The target is a SnoaL-like domain-containing protein from Gammaproteobacteria.

Target sequence: MAFTEQEKLTIEIIDKQLDAYNNRDIEAFAATYHDDVEIHAFPGGLQYQGKDELIKRYGAKFSSLVYLNATSLNRIVNGSYLIDKERACSASETPENIETDVVVIASYQVEDGLIKRVCFMRD

Starting antibody Fv, with the heavy chain (HC) and light chain (LC) each numbered sequentially: VH: EVQLVQSGAEVKKPGSSVKVSCKASGGTFRKLDISWVRQAPGQGLEWMGGIIIIHDFTNYAQKFQGRVTITADESTSTAYMELSSLRSEDTAVYYCARLYYGEPYLDSWGQGTLVTVSS VL: NFMLTQPHSVSESPGKTVTISCTRSSGSISSNYLYWYQQRPGSAPTTVIYRGSNRPSGVPDRFSGSIDSSSNSASLTISGLKTEDEADYYCQSGSSSGPNVVFGGGTKLTVL

The predicted pose of the binder on its target:
Amino acid sequence: MAFTEQEKLTIEIIDKQLDAYNNRDIEAFAATYHDDVEIHAFPGGLQYQGKDELIKRYGAKFSSLVYLNATSLNRIVNGSYLIDKERACSASETPENIETDVVVIASYQVEDGLIKRVCFMRD
Amino acid sequence: EVQLVQSGAEVKKPGSSVKVSCKASGGTFRKLDISWVRQAPGQGLEWMGGIIIIHDFTNYAQKFQGRVTITADESTSTAYMELSSLRSEDTAVYYCARLYYGEPYLDSWGQGTLVTVSS
Amino acid sequence: NFMLTQPHSVSESPGKTVTISCTRSSGSISSNYLYWYQQRPGSAPTTVIYRGSNRPSGVPDRFSGSIDSSSNSASLTISGLKTEDEADYYCQSGSSSGPNVVFGGGTKLTVL
């Protein structure tokens, strides 16, 4: 099944965001987000809002790591929405000694070519 | 540091199945990602699929979906690839390789297993 | 999905420099997911470049990798060619969506 032009743009911005994340490049990462981005959890609801808070939290995370890689294991795309079953691996001391290897559901809503809302579901 | 040792060469008839083993050492087996790649005589490398052992997640190349099964046995530190409904075109060297922690980097390779399919 | 295109063969004299290209058909090429392998006859592939430009321990510094975003391609450059460099070379990538591995068609390097 072919993706619509809207869906291609949705995929493009999420993949750009993942590439920046995997490079621990806070400037490229933040550039994919809307200024008023909302970060939600389910359950739990809104956790924080705004690109300044996003940069603070992810900037700290990127600075603390020597290895970080997130990959989508399965993906659903519908218009401006994209849901990833995402695997994330990270290490803080040596890249060969992975300390965190987790799977989460990350859902995204894209608005005007930028990520406007994210919802994380963690088991 | 991770070492992968594969089972020996096999000769198979068309229509049968083959199961190749890949025994791992030099790491924690449960934390390994194992991929399978084949190479027909004189041809390039072709990815078949892989397993993320800790998450019990398998993914197969579309070409092999329905014919390939990849499994792992933690008690023996061994991964397996089974290919069914063999054809002469399946004659190849089959490699197992370790993927580096969630990225598509094949940083350690088994020695390869020749599977010959002939009548 | 995407393809990686390599020249079928390249050749060059000992002591000279050769460059092997790897062009990605769709989606932007990224060093995060770009690898080069060397394969001699009868042997398993071995890594010469990982993540676009890094060399594993034991790989000579005459092997180098680079990315050209404008042509959506990667290059493996081998300087000071030696007869022992004669082998098949594969570029390989994947994407952040799915644990897929995609190989280029391979390039046979002949050292004359």

All structures and binding effects described here are computed predictions, not measurements.

## Design 1: LC Ser30

What happens when LC Ser30, in CDR-L1, is mutated to Asn?

The design ranks far lower than the starting antibody, which remains the template, the best design so far. Ser30 hydrogen-bonds to Asp19 on a target helix, whereas Asn finds no stable partner. Nearby, LC Asn32 loses a hydrogen bond to target Asp19, LC Tyr33 loses its bond to target Asn69, and LC Ser96 leaves target Leu18. The larger amide may unsettle this whole patch.

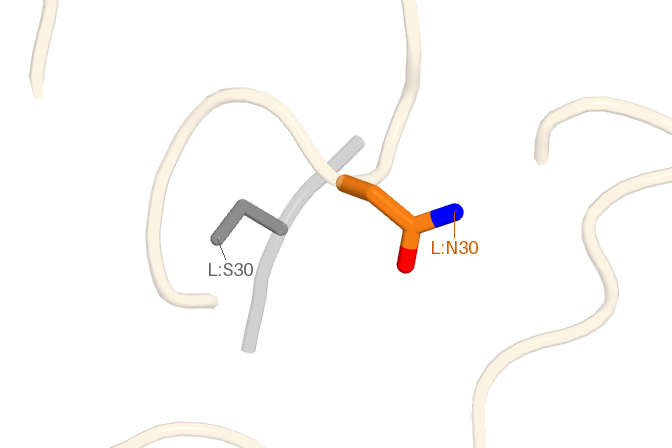
LC Ser30 to Asn, with the old binder overlaid on the new pose, the old side chain gray and the new one orange; target residues, blue in other close-ups, are too distant to appear. Each close-up shows one of several predicted models, with close polar atoms joined by dashes; a bond that most other predictions lack is treated as absent in the text.

## Design 2: LC Pro99

How does LC Pro99 to Ile, in CDR-L3, compare with the template?

It underperforms in silico and is dropped. Both residues only graze target Leu73, but with Ile, LC Ser96 no longer rests against target Leu18. Proline restricts the backbone, so its role may be to hold the loop in shape.

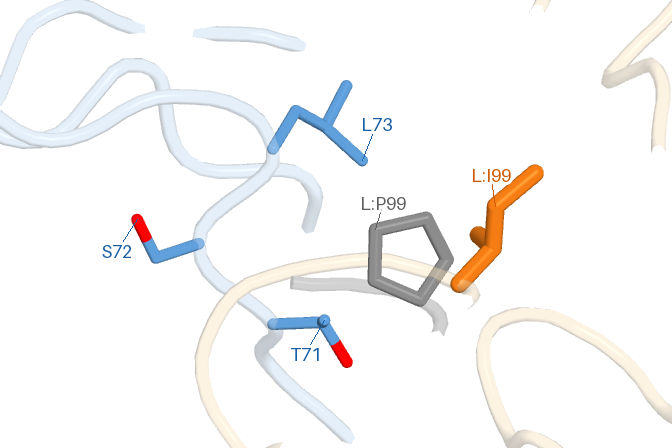
LC Pro99 to Ile, near target Thr71, Ser72 and Leu73.

## Design 3: HC Ile52

What is the effect of HC Ile52 to Ala, in CDR-H2?

The design is expected to be a much weaker binder, so Ile stays. Ile52 lies against Arg87 on a target strand, which the methyl group of Ala hardly reaches. The backbones of HC Tyr101 and Gly102 also lose hydrogen bonds to target Tyr67 and Asn69, respectively. New packing between LC Asn32 and target Asn22 apparently cannot compensate.

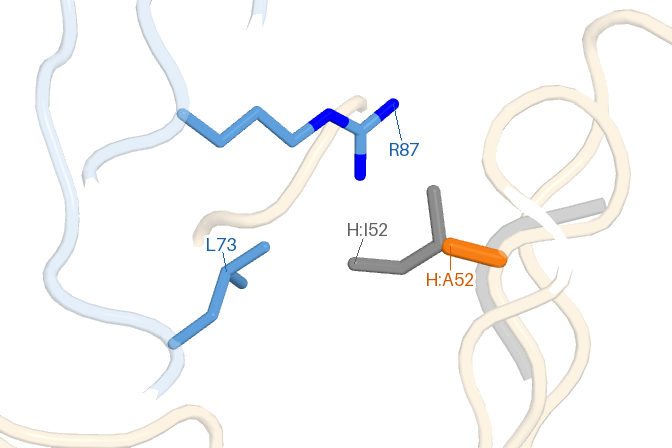
HC Ile52 to Ala, with target Leu73 and Arg87.

## Design 4: HC Gly102

In CDR-H3, how does HC Gly102 to Tyr fare?

The calculation strongly disfavors it, and the template is unchanged. The glycine backbone hydrogen-bonds to target Asn69 and Thr71. Tyr exchanges those bonds for packing against Thr71, and neighboring HC Tyr101 loses its backbone bond to target Tyr67. The ring probably keeps the loop from approaching the target strand closely.

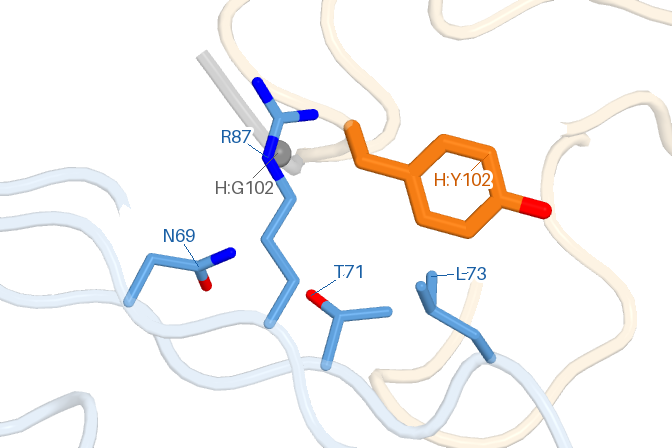
HC Gly102 to Tyr, with target Asn69, Thr71, Leu73 and Arg87.

## Design 5: LC Ser96

Where does LC Ser96 to Gln, in CDR-L3, rank?

It ranks about level with the template and is not adopted. Gln preserves the packing with target Leu18 and the backbone pairing with Ser72, while adding contact with target Asp15 and hydrogen bonds to Asn22 and Thr71. However, HC Gly102 loses its bond to target Thr71. That loss, or the cost of ordering a flexible side chain, may cancel the gains.

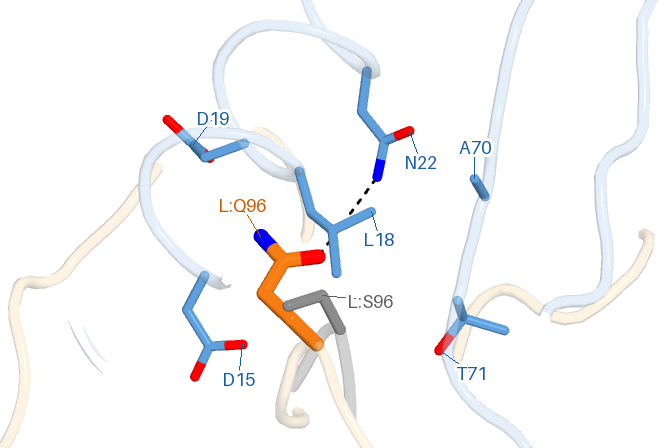
LC Ser96 to Gln, with target Asp15, Leu18, Asn22 and Thr71.

## Design 6: HC Tyr100

What follows from mutating HC Tyr100 to Phe, in CDR-H3?

This design outperforms the template in silico and replaces it. Tyr sits against target Tyr67 and hydrogen-bonds to the backbone of Pro95. Phe gives up that bond but keeps Tyr67 and adds packing with Glu96 and Ile98 in a target loop. Without the hydroxyl, the ring seems to settle more snugly, although HC Gly102 loses its bond to target Thr71.

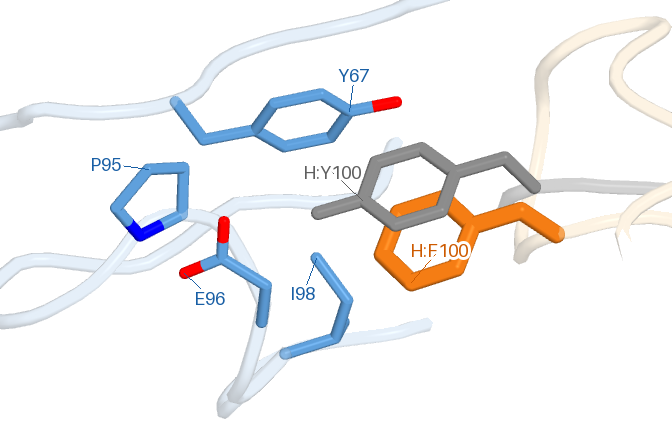
HC Tyr100 to Phe, with target Tyr67, Pro95, Glu96 and Ile98.

## Design 7: HC His55

With HC Phe100 carried forward, what does HC His55 to Pro do?

This CDR-H2 mutation is computed to be highly unfavorable and is discarded. His55 nestles against target Arg87, Asp101, Val102 and Val103 and hydrogen-bonds to Asp101. The Pro design yields no reliable pose, so its contacts cannot be read. Losing the imidazole and constraining the backbone are both plausible causes.

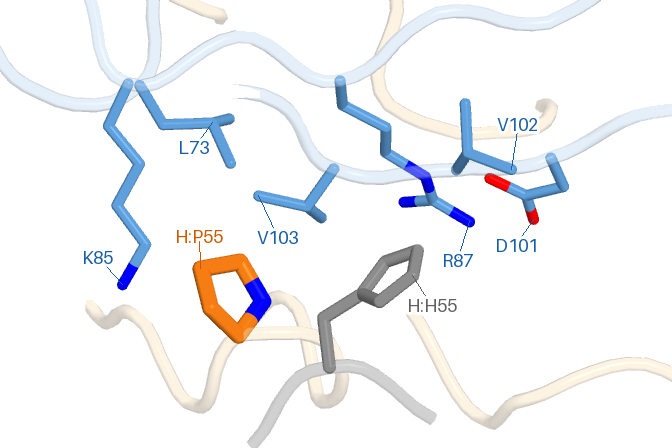
HC His55 to Pro, with target Arg87, Asp101, Val102 and Val103.

## Design 8: HC Gly102

How does a negative charge, from HC Gly102 to Glu, affect the design?

It ranks far lower, and Gly is retained. In this template, Gly only brushes target Asn69, Thr71 and Arg87. Glu makes a backbone hydrogen bond to Asn69, packs against Thr71 and Arg87, and forms a salt bridge with Arg87. These contacts do not explain the result; crowding or the cost of burying a carboxylate might.

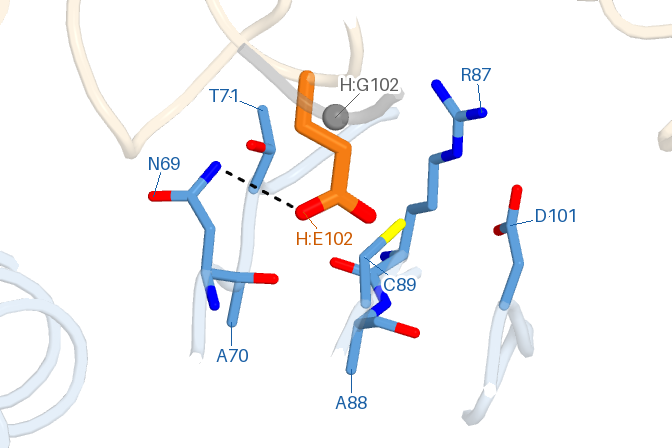
HC Gly102 to Glu, with target Asn69, Thr71, Arg87 and Cys89.

## Design 9: HC Gly102

What about HC Gly102 to Thr?

Thr is disfavored by the calculation, though less severely than Tyr or Glu, and is not kept. In place of glycine's light contacts, it hydrogen-bonds to the backbone and side chain of target Asn69 and packs against Asn69, Thr71, Arg87 and Cys89. Again the contacts alone mislead. A branched side chain may strain the loop in so tight a space.

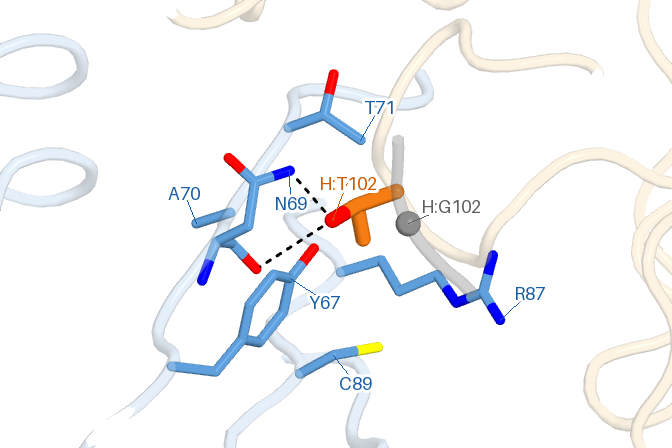
HC Gly102 to Thr, among target Asn69, Thr71, Arg87 and Cys89.

## Design 10: HC Phe57

Back in CDR-H2, what comes of HC Phe57 to Met?

A much weaker binder is expected, so Phe remains. Met keeps the contact with target Leu73 and reaches Lys85, and hydrogen bonds appear elsewhere. Yet packing is lost between HC His55 and target Arg87, HC Phe100 and target Ile98, and LC Tyr33 and target Asn69. The rigid ring may help seat the wider interface in a way flexible Met cannot.

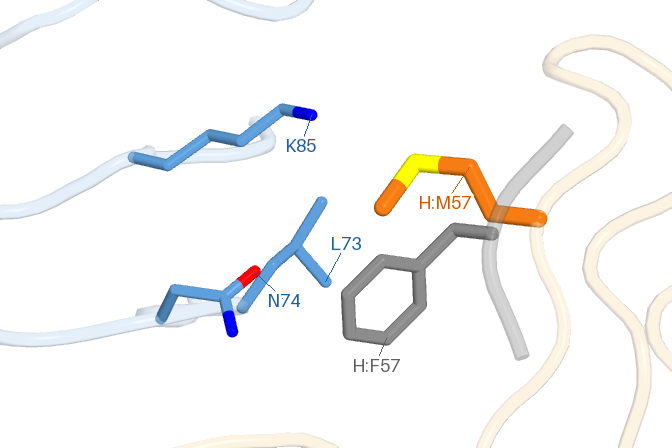
HC Phe57 to Met, with target Leu73, Asn74 and Lys85.

## Design 11: LC Asn32

How does the calculation treat LC Asn32 to Arg, in CDR-L1?

The mutation is favored, and this design becomes the template. Just before the change, Asn32 hydrogen-bonds only to target Asn23. Arg keeps that bond, forms a salt bridge with target Asp19, lies along Asn22, and bonds to the backbones of Asp19 and Asn22. Its length and positive charge appear to suit this polar, acidic stretch of helix. HC Phe57 also gains contact with target Asn74.

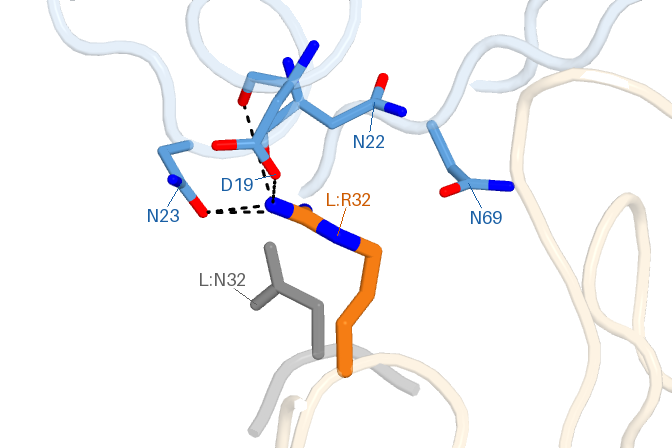
LC Asn32 to Arg, with target Asp19, Asn22, Asn23 and Asn69.

## Design 12: LC Pro99

With LC Arg32 in place, what is the outcome of LC Pro99 to Ala?

The design ranks lower and is set aside. Pro now rests on target Leu73, while Ala makes no lasting contact, although LC Gly98 gains a backbone pairing with target Ser72. Since both Ile and Ala fall short, proline's ring shape probably matters more than hydrophobicity alone.

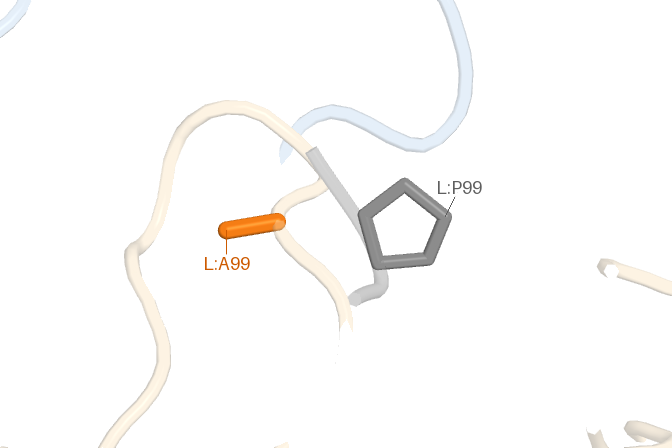
LC Pro99 to Ala, with the old binder overlaid on the new pose and no target residue near enough to show.

## Design 13: HC Phe57 and Phe100

What happens when HC Phe57 to Met is paired with HC Phe100 to Arg?

The pair underperforms by a wide margin in silico, and neither mutation is kept. Met57 shifts from target Leu73 and Asn74 to Lys85 and Val103. Arg100 only skims target Glu96, giving up the ring's packing with Tyr67, Glu96 and Ile98. Among other shifts, HC Tyr101 gains hydrogen bonds and HC His55 leaves target Arg87. Met57 alone is strongly disfavored on an earlier template, so the share due to Arg100 is unclear.

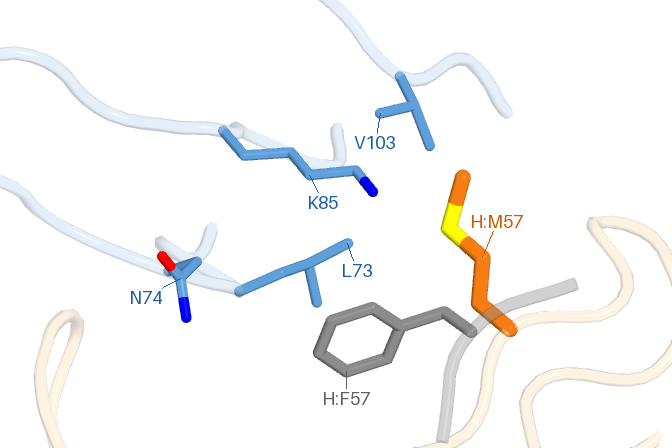
HC Phe57 to Met, with target Leu73, Asn74, Lys85 and Val103.

## Design 14: LC Arg32 and Ser95

How do LC Arg32 to Leu and, in CDR-L3, LC Ser95 to Arg fare together?

They are computed to be roughly neutral, and the template stands. Leu32 packs against target Asp19 and Asn22 without arginine's salt bridge or hydrogen bonds. Ser95 has marginal contact with target Thr71, and Arg95 has no consistent partner. LC Tyr33 gains a bond to target Asn22, while HC Phe57 and Phe100 lose some packing. The contacts do not readily explain the tie, and neither mutation is tested alone.

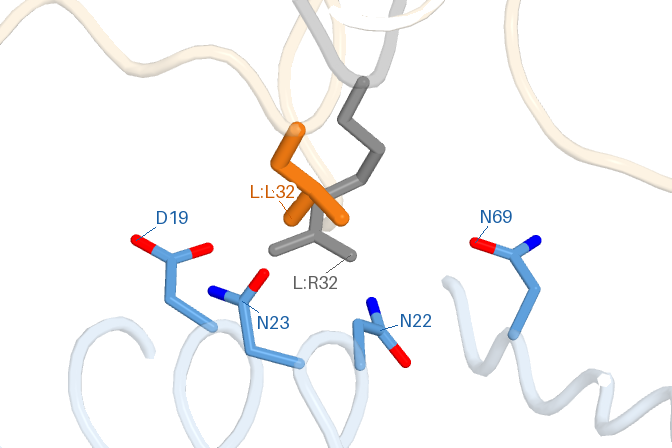
LC Arg32 to Leu, with target Asp19, Asn22, Asn23 and Asn69.

## Design 15: HC Gly102 and LC Gly98

What results from HC Gly102 to Ser together with LC Gly98 to Ser, in CDR-L3?

The design is expected to be a stronger binder, and both mutations enter the template. Ser102 keeps the backbone hydrogen bonds to target Asn69 and Thr71 that Gly makes in the preceding template, bonds further to Asn69, and packs against Arg87. HC Tyr101 gains a backbone bond to target Arg87. LC position 98 only grazes target Thr71 and Ser72 either way. The contacts point toward Ser102, perhaps small enough to fit where Thr, Glu and Tyr struggle, but credit belongs to the pair.

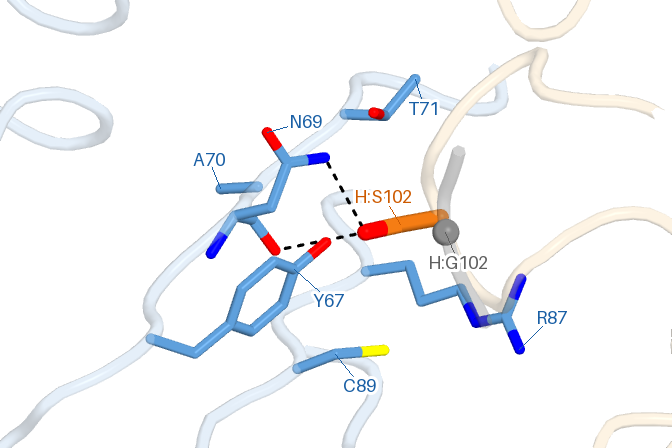
HC Gly102 to Ser, with target Asn69, Thr71, Arg87 and Cys89.

## Design 16: LC Tyr33

What does LC Tyr33 to Leu, in CDR-L1, do to the ranking?

It leaves the ranking about the same, and Tyr is retained. Tyr33 packs against and hydrogen-bonds to target Asn69, whereas Leu has no persistent contact. LC Arg32 picks up a bond to Asn69 while releasing the backbone of target Asp19, so it may be covering for its neighbor.

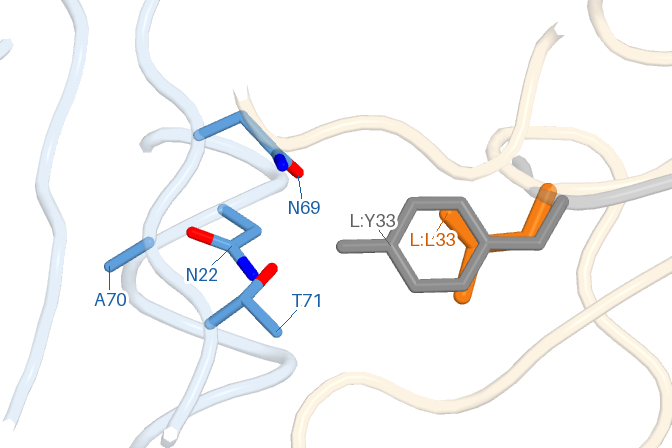
LC Tyr33 to Leu, with target Asn22, Asn69, Ala70 and Thr71.

## Design 17: HC His55 and LC Arg51

How does HC His55 to Ile perform alongside LC Arg51 to Leu, in CDR-L2?

The combination is strongly disfavored by the calculation and is not adopted. Ile55 holds only target Val103, losing Arg87, Asp101 and Val102, while Leu51 loses arginine's faint contact with target Tyr67. Despite some new hydrogen bonds, HC Ile52 and Tyr101 let go of target Arg87, and the HC Ser102 backbone releases target Asn69. Losing His55 is the likelier cause, in line with Design 7, but the effects are not separated.

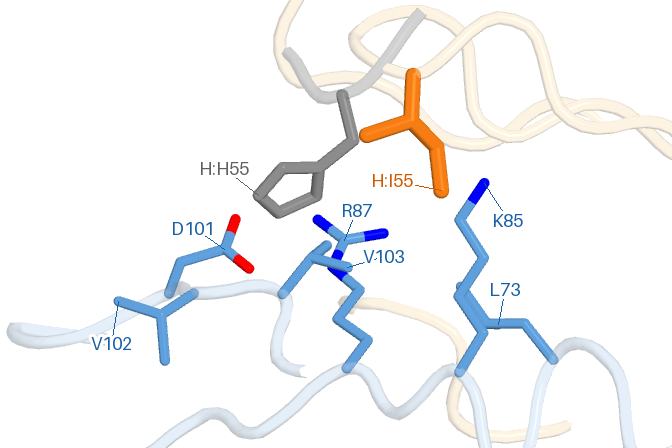
HC His55 to Ile, with target Arg87, Asp101, Val102 and Val103.

## The resulting antibody

Design 15 is the best overall. It carries HC Tyr100 to Phe, HC Gly102 to Ser, LC Asn32 to Arg and LC Gly98 to Ser, ranks far higher than the start, and has a confidently predicted interface.

Final sequence: VH: EVQLVQSGAEVKKPGSSVKVSCKASGGTFRKLDISWVRQAPGQGLEWMGGIIIIHDFTNYAQKFQGRVTITADESTSTAYMELSSLRSEDTAVYYCARLFYSEPYLDSWGQGTLVTVSS VL: NFMLTQPHSVSESPGKTVTISCTRSSGSISSRYLYWYQQRPGSAPTTVIYRGSNRPSGVPDRFSGSIDSSSNSASLTISGLKTEDEADYYCQSGSSSSPNVVFGGGTKLTVL

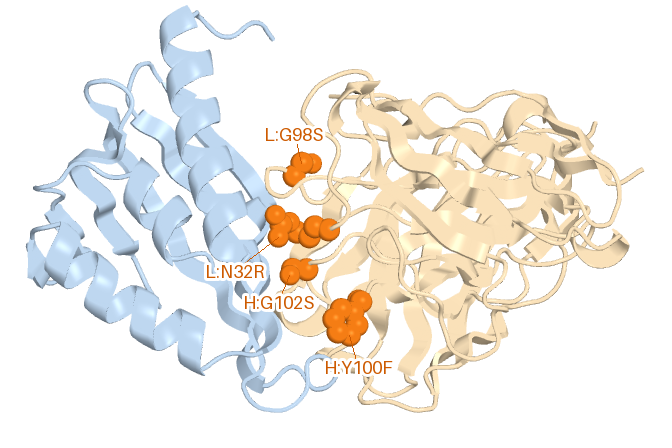
The whole final complex, with the target pale blue, the binder pale orange and the side chains that differ from the start as orange spheres.

## What this target wants

The predictions favor a heavy chain that gathers around target Arg87 and the nearby strands. HC Asp33 supplies a salt bridge to Arg87, HC Ile52 provides hydrophobic bulk against it, and HC His55 combines packing with a hydrogen bond to target Asp101. Phe is preferred at HC 57, against target Leu73 and Asn74, and at HC 100, against target Tyr67, Glu96 and Ile98. HC 102 is best kept small, with its backbone close to target Asn69 and Thr71: Gly or, as tested alongside LC Ser98, Ser.

On the light chain, the predictions favor Ser over Asn at 30, Arg over Asn at 32 facing target Asp19, and Pro at 99 beside target Leu73. LC 96 pairs with the backbone of target Ser72 as either Ser or Gln, and LC 33 tolerates Leu, as does LC 32 when accompanied by LC Arg95.

They argue against trimming HC Ile52 to Ala, giving up the rings at HC 55 and 57, or putting Thr, Glu or Tyr at HC 102, even when the model shows extra contacts.